Changing a minibinder against a Citrus NAC domain-containing protein

The target is a NAC domain-containing protein from Citrus.

Target sequence: MQEHRPFLPHGFQFRPSDEELIEHYLKKKVSGIFIPLAEYFIRDCNLYQEKPSEIWDSHGGPFLNADEDLYFFTQLKKKSSKGSRIDRKVGSSCGTWQGEDAGKDIVSGQSKIKIGSKKRFRYEKQGCEDHGAWIMHEYTLHMPKNRATNYVLCRLRKNRPTGHDI

Starting binder sequence: MSEAEAQIEALKGVSTGDIYRFLKLLLDAAKETGDEELIKQVKEIRDLLDRAEANGGNSELMDEAYEKMRKLMSTFNFRPDDFKEIQ

Predicted complex (target, then binder):
Amino acid sequence: MQEHRPFLPHGFQFRPSDEELIEHYLKKKVSGIFIPLAEYFIRDCNLYQEKPSEIWDSHGGPFLNADEDLYFFTQLKKKSSKGSRIDRKVGSSCGTWQGEDAGKDIVSGQSKIKIGSKKRFRYEKQGCEDHGAWIMHEYTLHMPKNRATNYVLCRLRKNRPTGHDI
Amino acid sequence: MSEAEAQIEALKGVSTGDIYRFLKLLLDAAKETGDEELIKQVKEIRDLLDRAEANGGNSELMDEAYEKMRKLMSTFNFRPDDFKEIQ
């Protein structure tokens, strides 16, 4: 039983664009449409249950090239039923995914219509080796409010050591 | 220059052995998941490559194989390494 995505041969990589992540993967996942090969390259994983180093290690992250990422489907958790705020605490570890940007609209190159958005997060837990060491991009499908979904697609990678970059 | 043309040029830089290994990976995954359309597409490309080799590297057969491979890779979001956003 393979615990991680298959190794690609030399010369090839799995590297969907932002548009492809939303239209080919996230939209189909939300609609219940079969996505060929998805079980190998984009797995269901609750990024808010385990710290990112554990997710990375258990899903083949150490075997990736330096410029490759892991991709997951996950479900957002609201802080309350009445609000729109999202709870991004990570399990009982008290770490959190902290937003680093205001988000970016993703527009279809064909239709020129907004199809989703992307937001960047950094993992934070004071006194932990994982603190500041992990970046996650969260992709959200653009949907009418009466069809809203908590499903997102997450792209996970190690952060660069940037001790002097501000 | 079109993205399709850039992908073809990058594929020409990949060794034949690596192309066959990639096709085997896709075929194995397609068989495990029962994806009959993917099985058919992979076998068509492999057959073109085999025929091209049998005919001294026939350029028309190779061109057809590269184009079918480009379309397949685009459908499943694979990229050749030499095809980078900066390229």

Nothing here has been measured: all structures and effects on binding are a model's predictions.

The first design makes the change L38M, and predicted binding is unchanged. Leu38, in the binder's third helix, rests against the target's Leu37, and methionine does the same. Either flexible, nonpolar side chain seems to suit this spot. The starting sequence remains the baseline, the design to which each change is applied and compared.

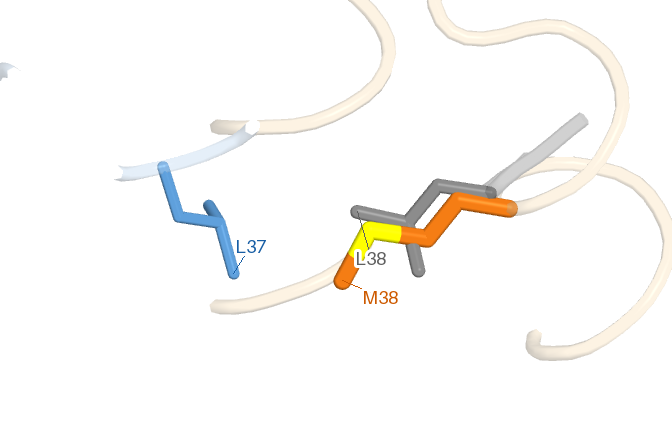
L38M beside the target's Leu37, with the old side chain in gray, the new one in orange and target residues in blue. Only one of the repeated predictions is pictured each time, with dashes for its possible hydrogen bonds; the description keeps to bonds found in a majority of the models.

With D35R, predicted binding is reduced, and the change is dropped. Asp35 lies in the loop after the binder's second helix and only grazes the target's Pro36. Arginine is longer and opposite in charge, but the model cannot place this variant reliably, so there are no new contacts to explain the loss.

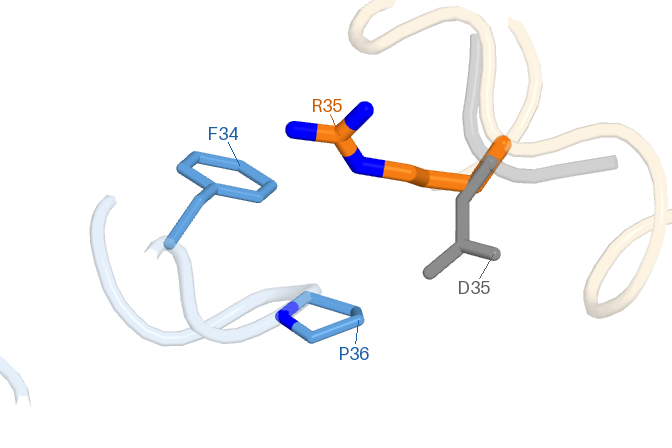
D35R with the target's Phe34 and Pro36.

F78Q leaves predicted binding unchanged. Phe78, on the binder's short strand, sits among the target's Leu8, Phe14, Leu37 and Phe41. Glutamine keeps only Leu8 from this nonpolar group, but it hydrogen bonds to the backbone of the target's Phe7, and contacts shift elsewhere too. The polar bond may offset the lost packing. The baseline keeps Phe78.

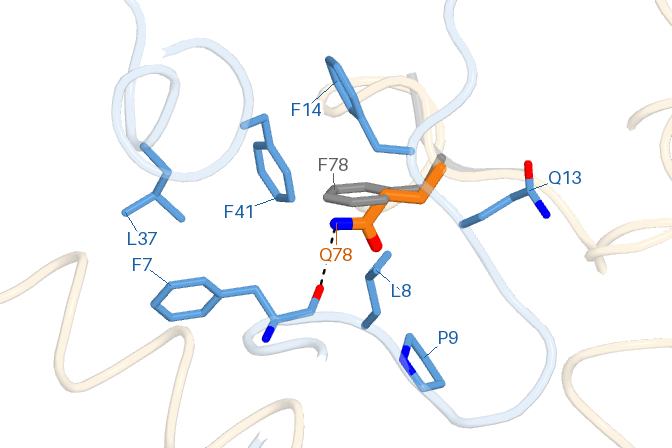
F78Q with nearby target residues, including Phe7, Leu8, Phe14, Leu37 and Phe41.

The next design carries F22W, and predicted binding is greatly improved. Phe22, in the binder's second helix, touches the target's Leu8, Pro9 and Phe12. Tryptophan keeps Leu8 and Pro9, trades Phe12 for Phe7, and hydrogen bonds to the Phe7 backbone. Its larger ring carries an NH donor that phenylalanine lacks, which probably suits a loop offering both nonpolar side chains and free carbonyls.

The surroundings adjust as well. The binder's Ala10 now meets the target's Phe12 while the binder's Val14 and Met69 leave it, and the binder's Leu25 and Met73 reach the target's Phe7 and Pro9, respectively. This design becomes the baseline.

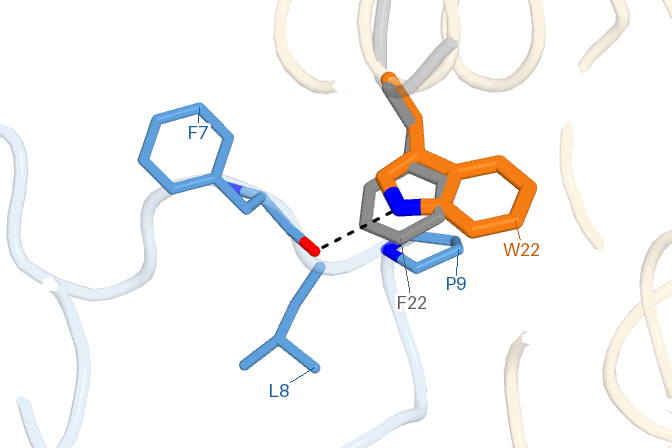
F22W with the target's Phe7, Leu8 and Pro9, the old binder overlaid on the new pose.

After E32L, predicted binding is unchanged. Glu32, late in the binder's second helix, hydrogen bonds to the target's Tyr40 but also lies near the target's negatively charged Glu39. Leucine makes no lasting contact, and the binder's Ala29 loses touch with Tyr40. Relief from charge repulsion may cancel these losses. Glu32 stays.

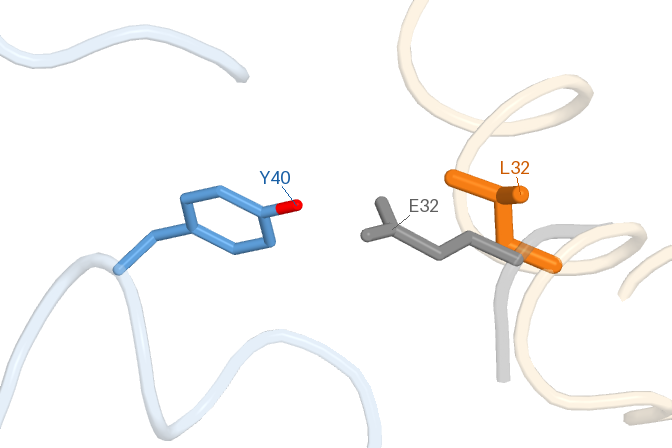
E32L beside the target's Tyr40.

F83Y makes no difference to predicted binding and is not kept. Phe83, in the loop at the binder's end, just brushes the target's Arg15, as does tyrosine. The added hydroxyl apparently finds no partner.

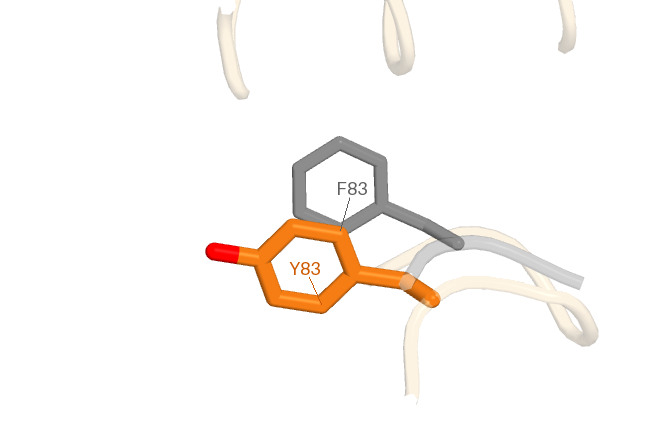
F83Y, with no target residue near enough to draw.

Predicted binding is sharply reduced by L26Y. Leu26, in the binder's second helix, lightly touches the target's Phe7 and Leu37. Tyrosine leans more fully on Leu37, as does the binder's Ala29, but the binder's Ala29 and Glu32 both lose the target's Tyr40. A rigid ring with a polar tip may fit poorly here and disturb the helix's seating. The baseline keeps leucine.

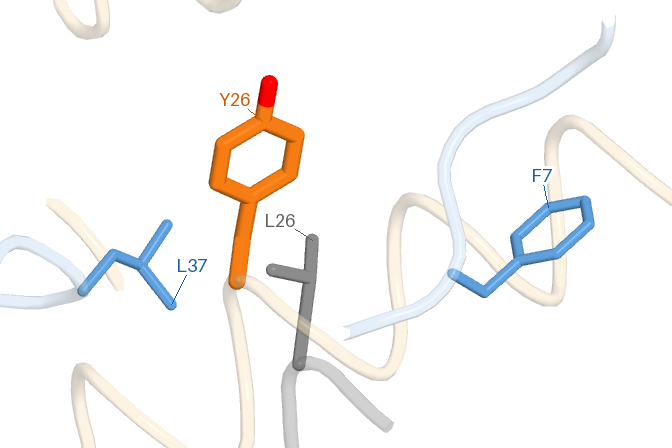
L26Y with the target's Phe7 and Leu37.

In the design with R79F, predicted binding is greatly reduced. Arg79, on the binder's strand, pairs backbone to backbone with the target's Gln13, lies along the target's Arg15 and hydrogen bonds to its backbone, and forms a salt bridge with the target's Glu20. Phenylalanine preserves the strand pairing and the packing but loses the salt bridge and the bond to Arg15. The binder's nearby Asn77 also loses its bond to Glu20. An uncharged ring probably leaves this acidic spot without a suitable partner, and Arg79 is retained.

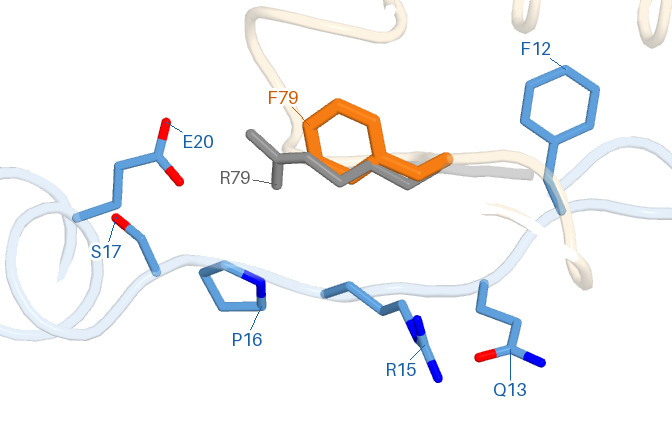
R79F with nearby target residues, including Gln13, Arg15 and Glu20.

A29L is next, and predicted binding is reduced. Ala29, in the binder's second helix, fits against the target's Phe7 and Tyr40. Leucine reaches the target's Pro6, Leu37 and Tyr40, but Phe7 loses contact with this position and with the binder's Trp22 and Leu25. The extra bulk seems to push the helix away from Phe7, so the change is set aside.

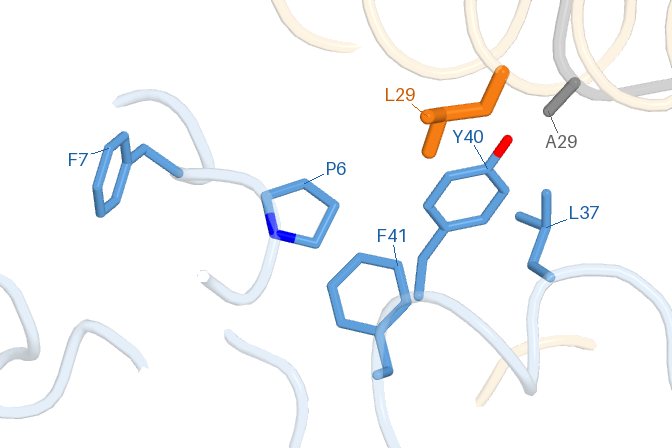
A29L with the target's Pro6, Phe7, Leu37, Tyr40 and Phe41.

At the same position, A29E leaves predicted binding greatly reduced. No dependable arrangement of the complex emerges, so the cause can only be inferred. Glutamate, like leucine, is larger than alanine, and it also brings a charge between the target's aromatic Phe7 and Tyr40. Both results fit a need for a small side chain, and Ala29 stays.

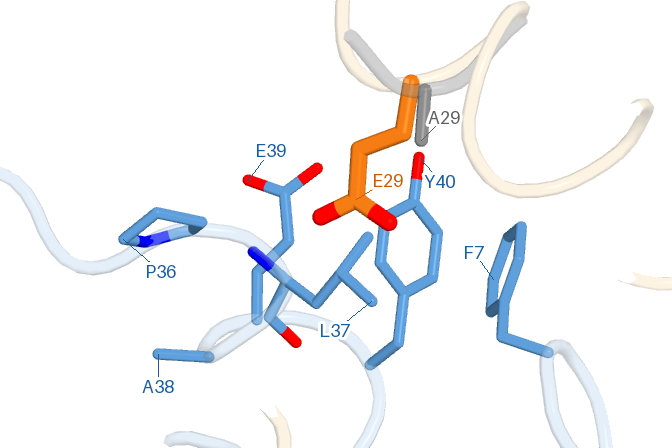
A29E overlaid on the baseline's pose, with target residues including Phe7, Glu39 and Tyr40.

With N77H, predicted binding is improved. Asn77, in the loop leading into the binder's strand, pairs its backbone with the target's Arg15, touches the target's Pro16 and Tyr25, and hydrogen bonds to the target's Glu20 and Tyr25. Histidine gives up the bond to Glu20 but keeps the rest, and its ring lies against Glu20 and the target's His24. It probably suits this partly polar patch because it covers more surface while still hydrogen bonding. The baseline now carries F22W/N77H.

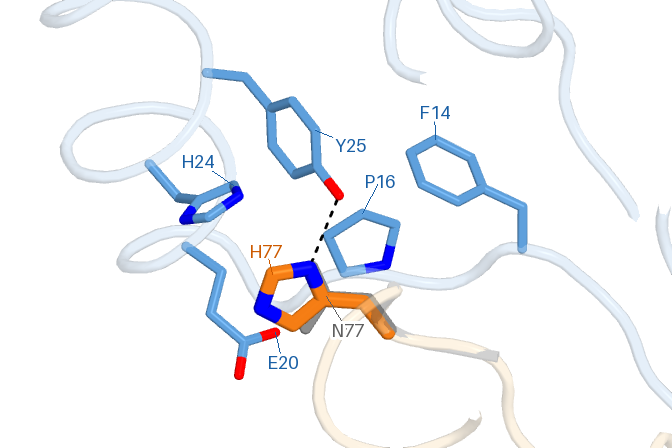
N77H with the target's Phe14, Pro16, Glu20, His24 and Tyr25.

Predicted binding is unchanged by F78L. In this baseline, the binder's Phe78 contacts the target's Leu8, Phe14 and Phe41, and leucine reaches the same residues. Elsewhere, the binder's Asp18 gains contact with the target's His10, while the binder's Asp81 loses the target's Phe12. Together with the glutamine result, this suggests that position 78 does not need a ring. Phe78 stays.

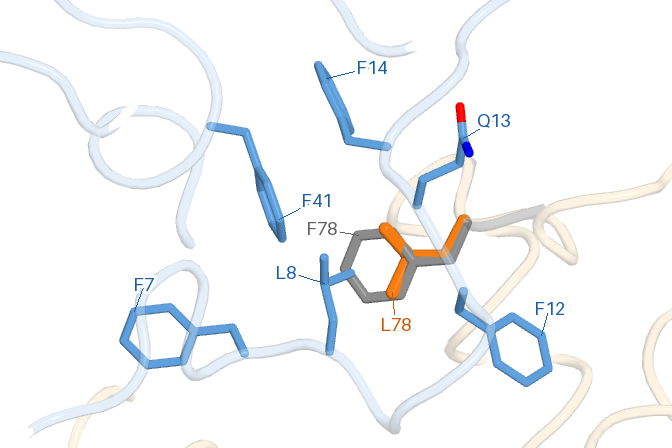
F78L with nearby target residues, including Leu8, Phe14 and Phe41.

F83Y is tried on the current baseline, and predicted binding is again unchanged. Neither phenylalanine nor tyrosine holds a contact with the target from this spot in the binder's tail, so the change is left out.

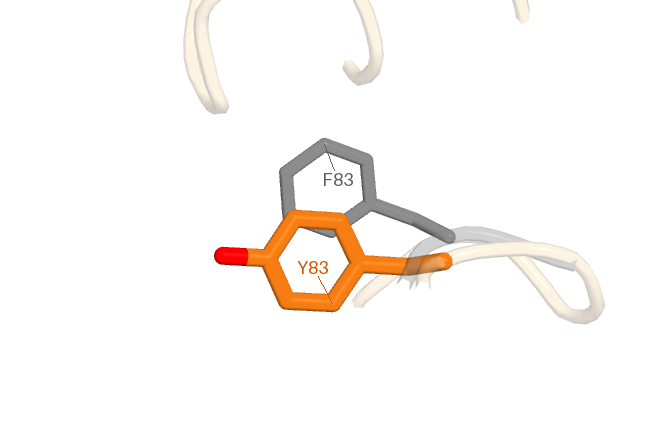
F83Y in the F22W/N77H baseline, with no target residue within drawing distance.

The design with F76N has reduced predicted binding. Phe76, at the end of the binder's fourth helix, covers the target's Pro36 and Leu37. Asparagine only skims the target's Phe14, Tyr25 and Leu37, and the binder's Arg21 loses its hydrogen bond to the backbone of the target's Leu8. The binder's Leu26 gains contact with Leu37, but a small polar amide probably cannot replace the ring's nonpolar cover. Phe76 is retained.

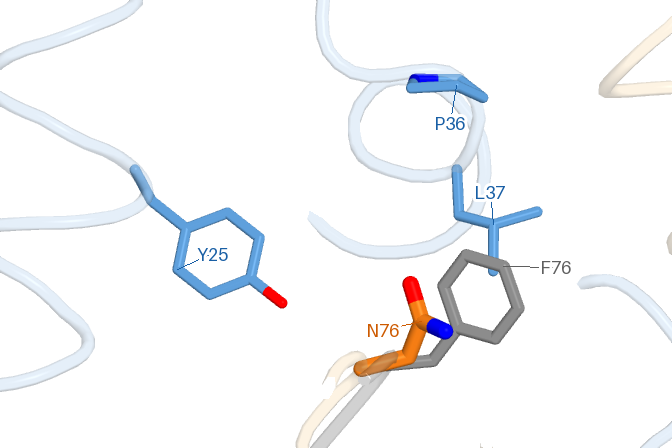
F76N with the target's Tyr25, Pro36 and Leu37.

A10M follows, and predicted binding is greatly reduced. Ala10, in the binder's first helix, sits against the target's Phe12. Methionine keeps that contact and adds the target's Gly11, so the contacts alone do not explain the drop. The longer side chain may crowd a close fit. The baseline keeps alanine.

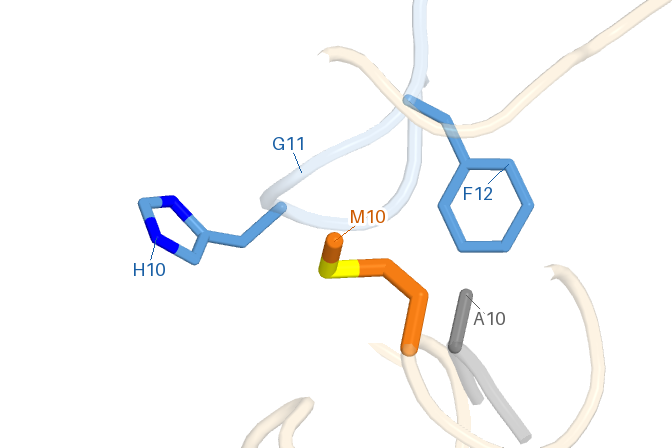
A10M with the target's His10, Gly11 and Phe12.

Under D18K, predicted binding is reduced by a wide margin. Asp18, early in the binder's second helix, hydrogen bonds to the backbone of the target's His10. The lysine variant yields no trustworthy model of the complex. A plausible reason is that aspartate can accept a hydrogen bond from a backbone NH, whereas the longer, positive lysine cannot. Asp18 stays.

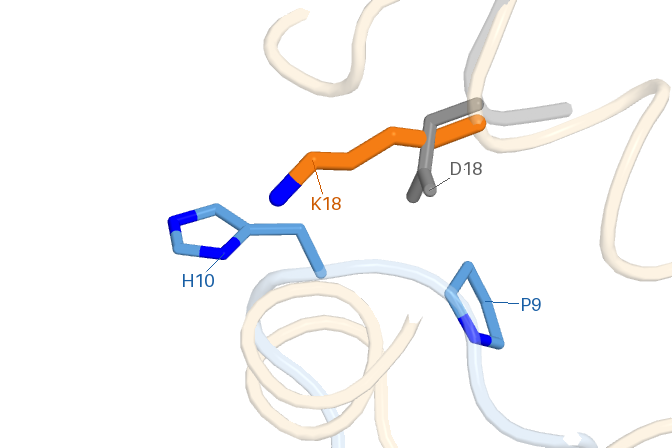
D18K overlaid on the baseline's pose, with the target's Pro9 and His10.

For L26H, predicted binding is reduced. The binder's Leu26 now rests on the target's Phe7, and histidine keeps this contact while adding the target's Leu37. As with tyrosine, reaching Leu37 brings no benefit. Both results suggest that a ring with polar atoms suits this greasy site less well than leucine, which is retained.

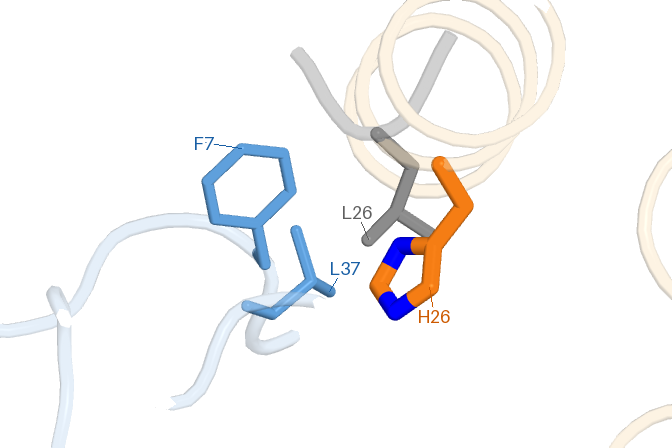
L26H with the target's Phe7 and Leu37.

D35N leaves predicted binding sharply reduced and is not adopted. The binder's Asp35 only grazes the target's Phe34 and Pro36, and asparagine still grazes Pro36. Farther away, the binder's Asp18 and Arg21 lose their hydrogen bonds to the backbone of the target's His10 and Leu8. The local contacts do not account for this. Asparagine and arginine both remove a negative charge, which may matter to the binder's loop shape or overall electrostatics.

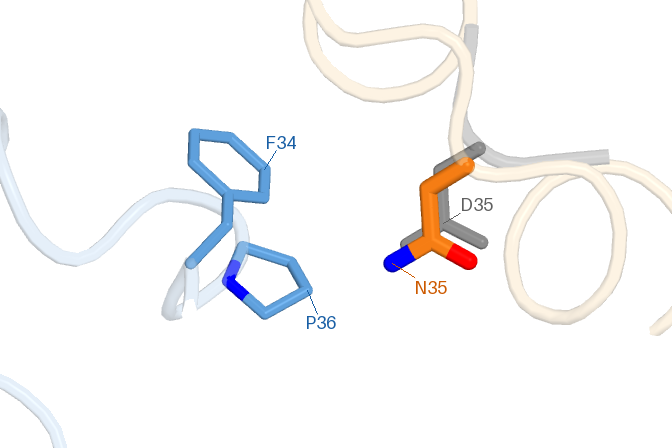
D35N with the target's Phe34 and Pro36.

The best design overall is F22W/N77H. Its predicted binding is greatly improved over the start, and its interface is modelled with confidence.

Final binder sequence: MSEAEAQIEALKGVSTGDIYRWLKLLLDAAKETGDEELIKQVKEIRDLLDRAEANGGNSELMDEAYEKMRKLMSTFHFRPDDFKEIQ

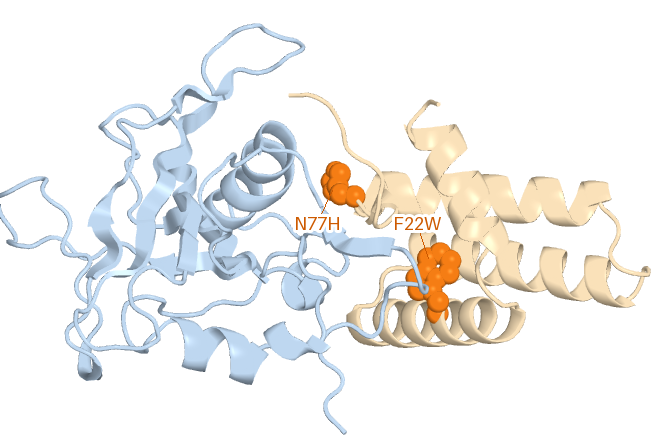
The final complex, with the target in pale blue, the binder in pale orange and the side chains changed from the start as orange spheres.

The predictions favor a binder that holds the target's loop from Pro6 to Phe12 through both packing and backbone hydrogen bonds. On the binder, this calls for a large ring with a donor at position 22, as tryptophan provides, an acceptor such as aspartate at 18, and nonpolar leucine at 26. Small alanines are favored at 10 and 29, where the binder lies close to the target's Phe12, Phe7 and Tyr40.

The predictions also favor pairing the binder's strand and flanking loops with the target's backbone from Gly11 to Arg15. Here the binder does best with a large nonpolar side chain at 76 over the target's Pro36 and Leu37, histidine at 77 against the target's His24 and Tyr25, and positive arginine at 79 for the target's Glu20. Binder positions 32, 38, 78 and 83 tolerate the changes tried without gaining from them.

The changes to avoid in the binder, on these predictions, are added bulk at 10 or 29, polar rings at 26, a small polar residue at 76, and loss of the native charge at 18, 35 or 79. Asp35 is worth keeping even though it makes so little contact with the target.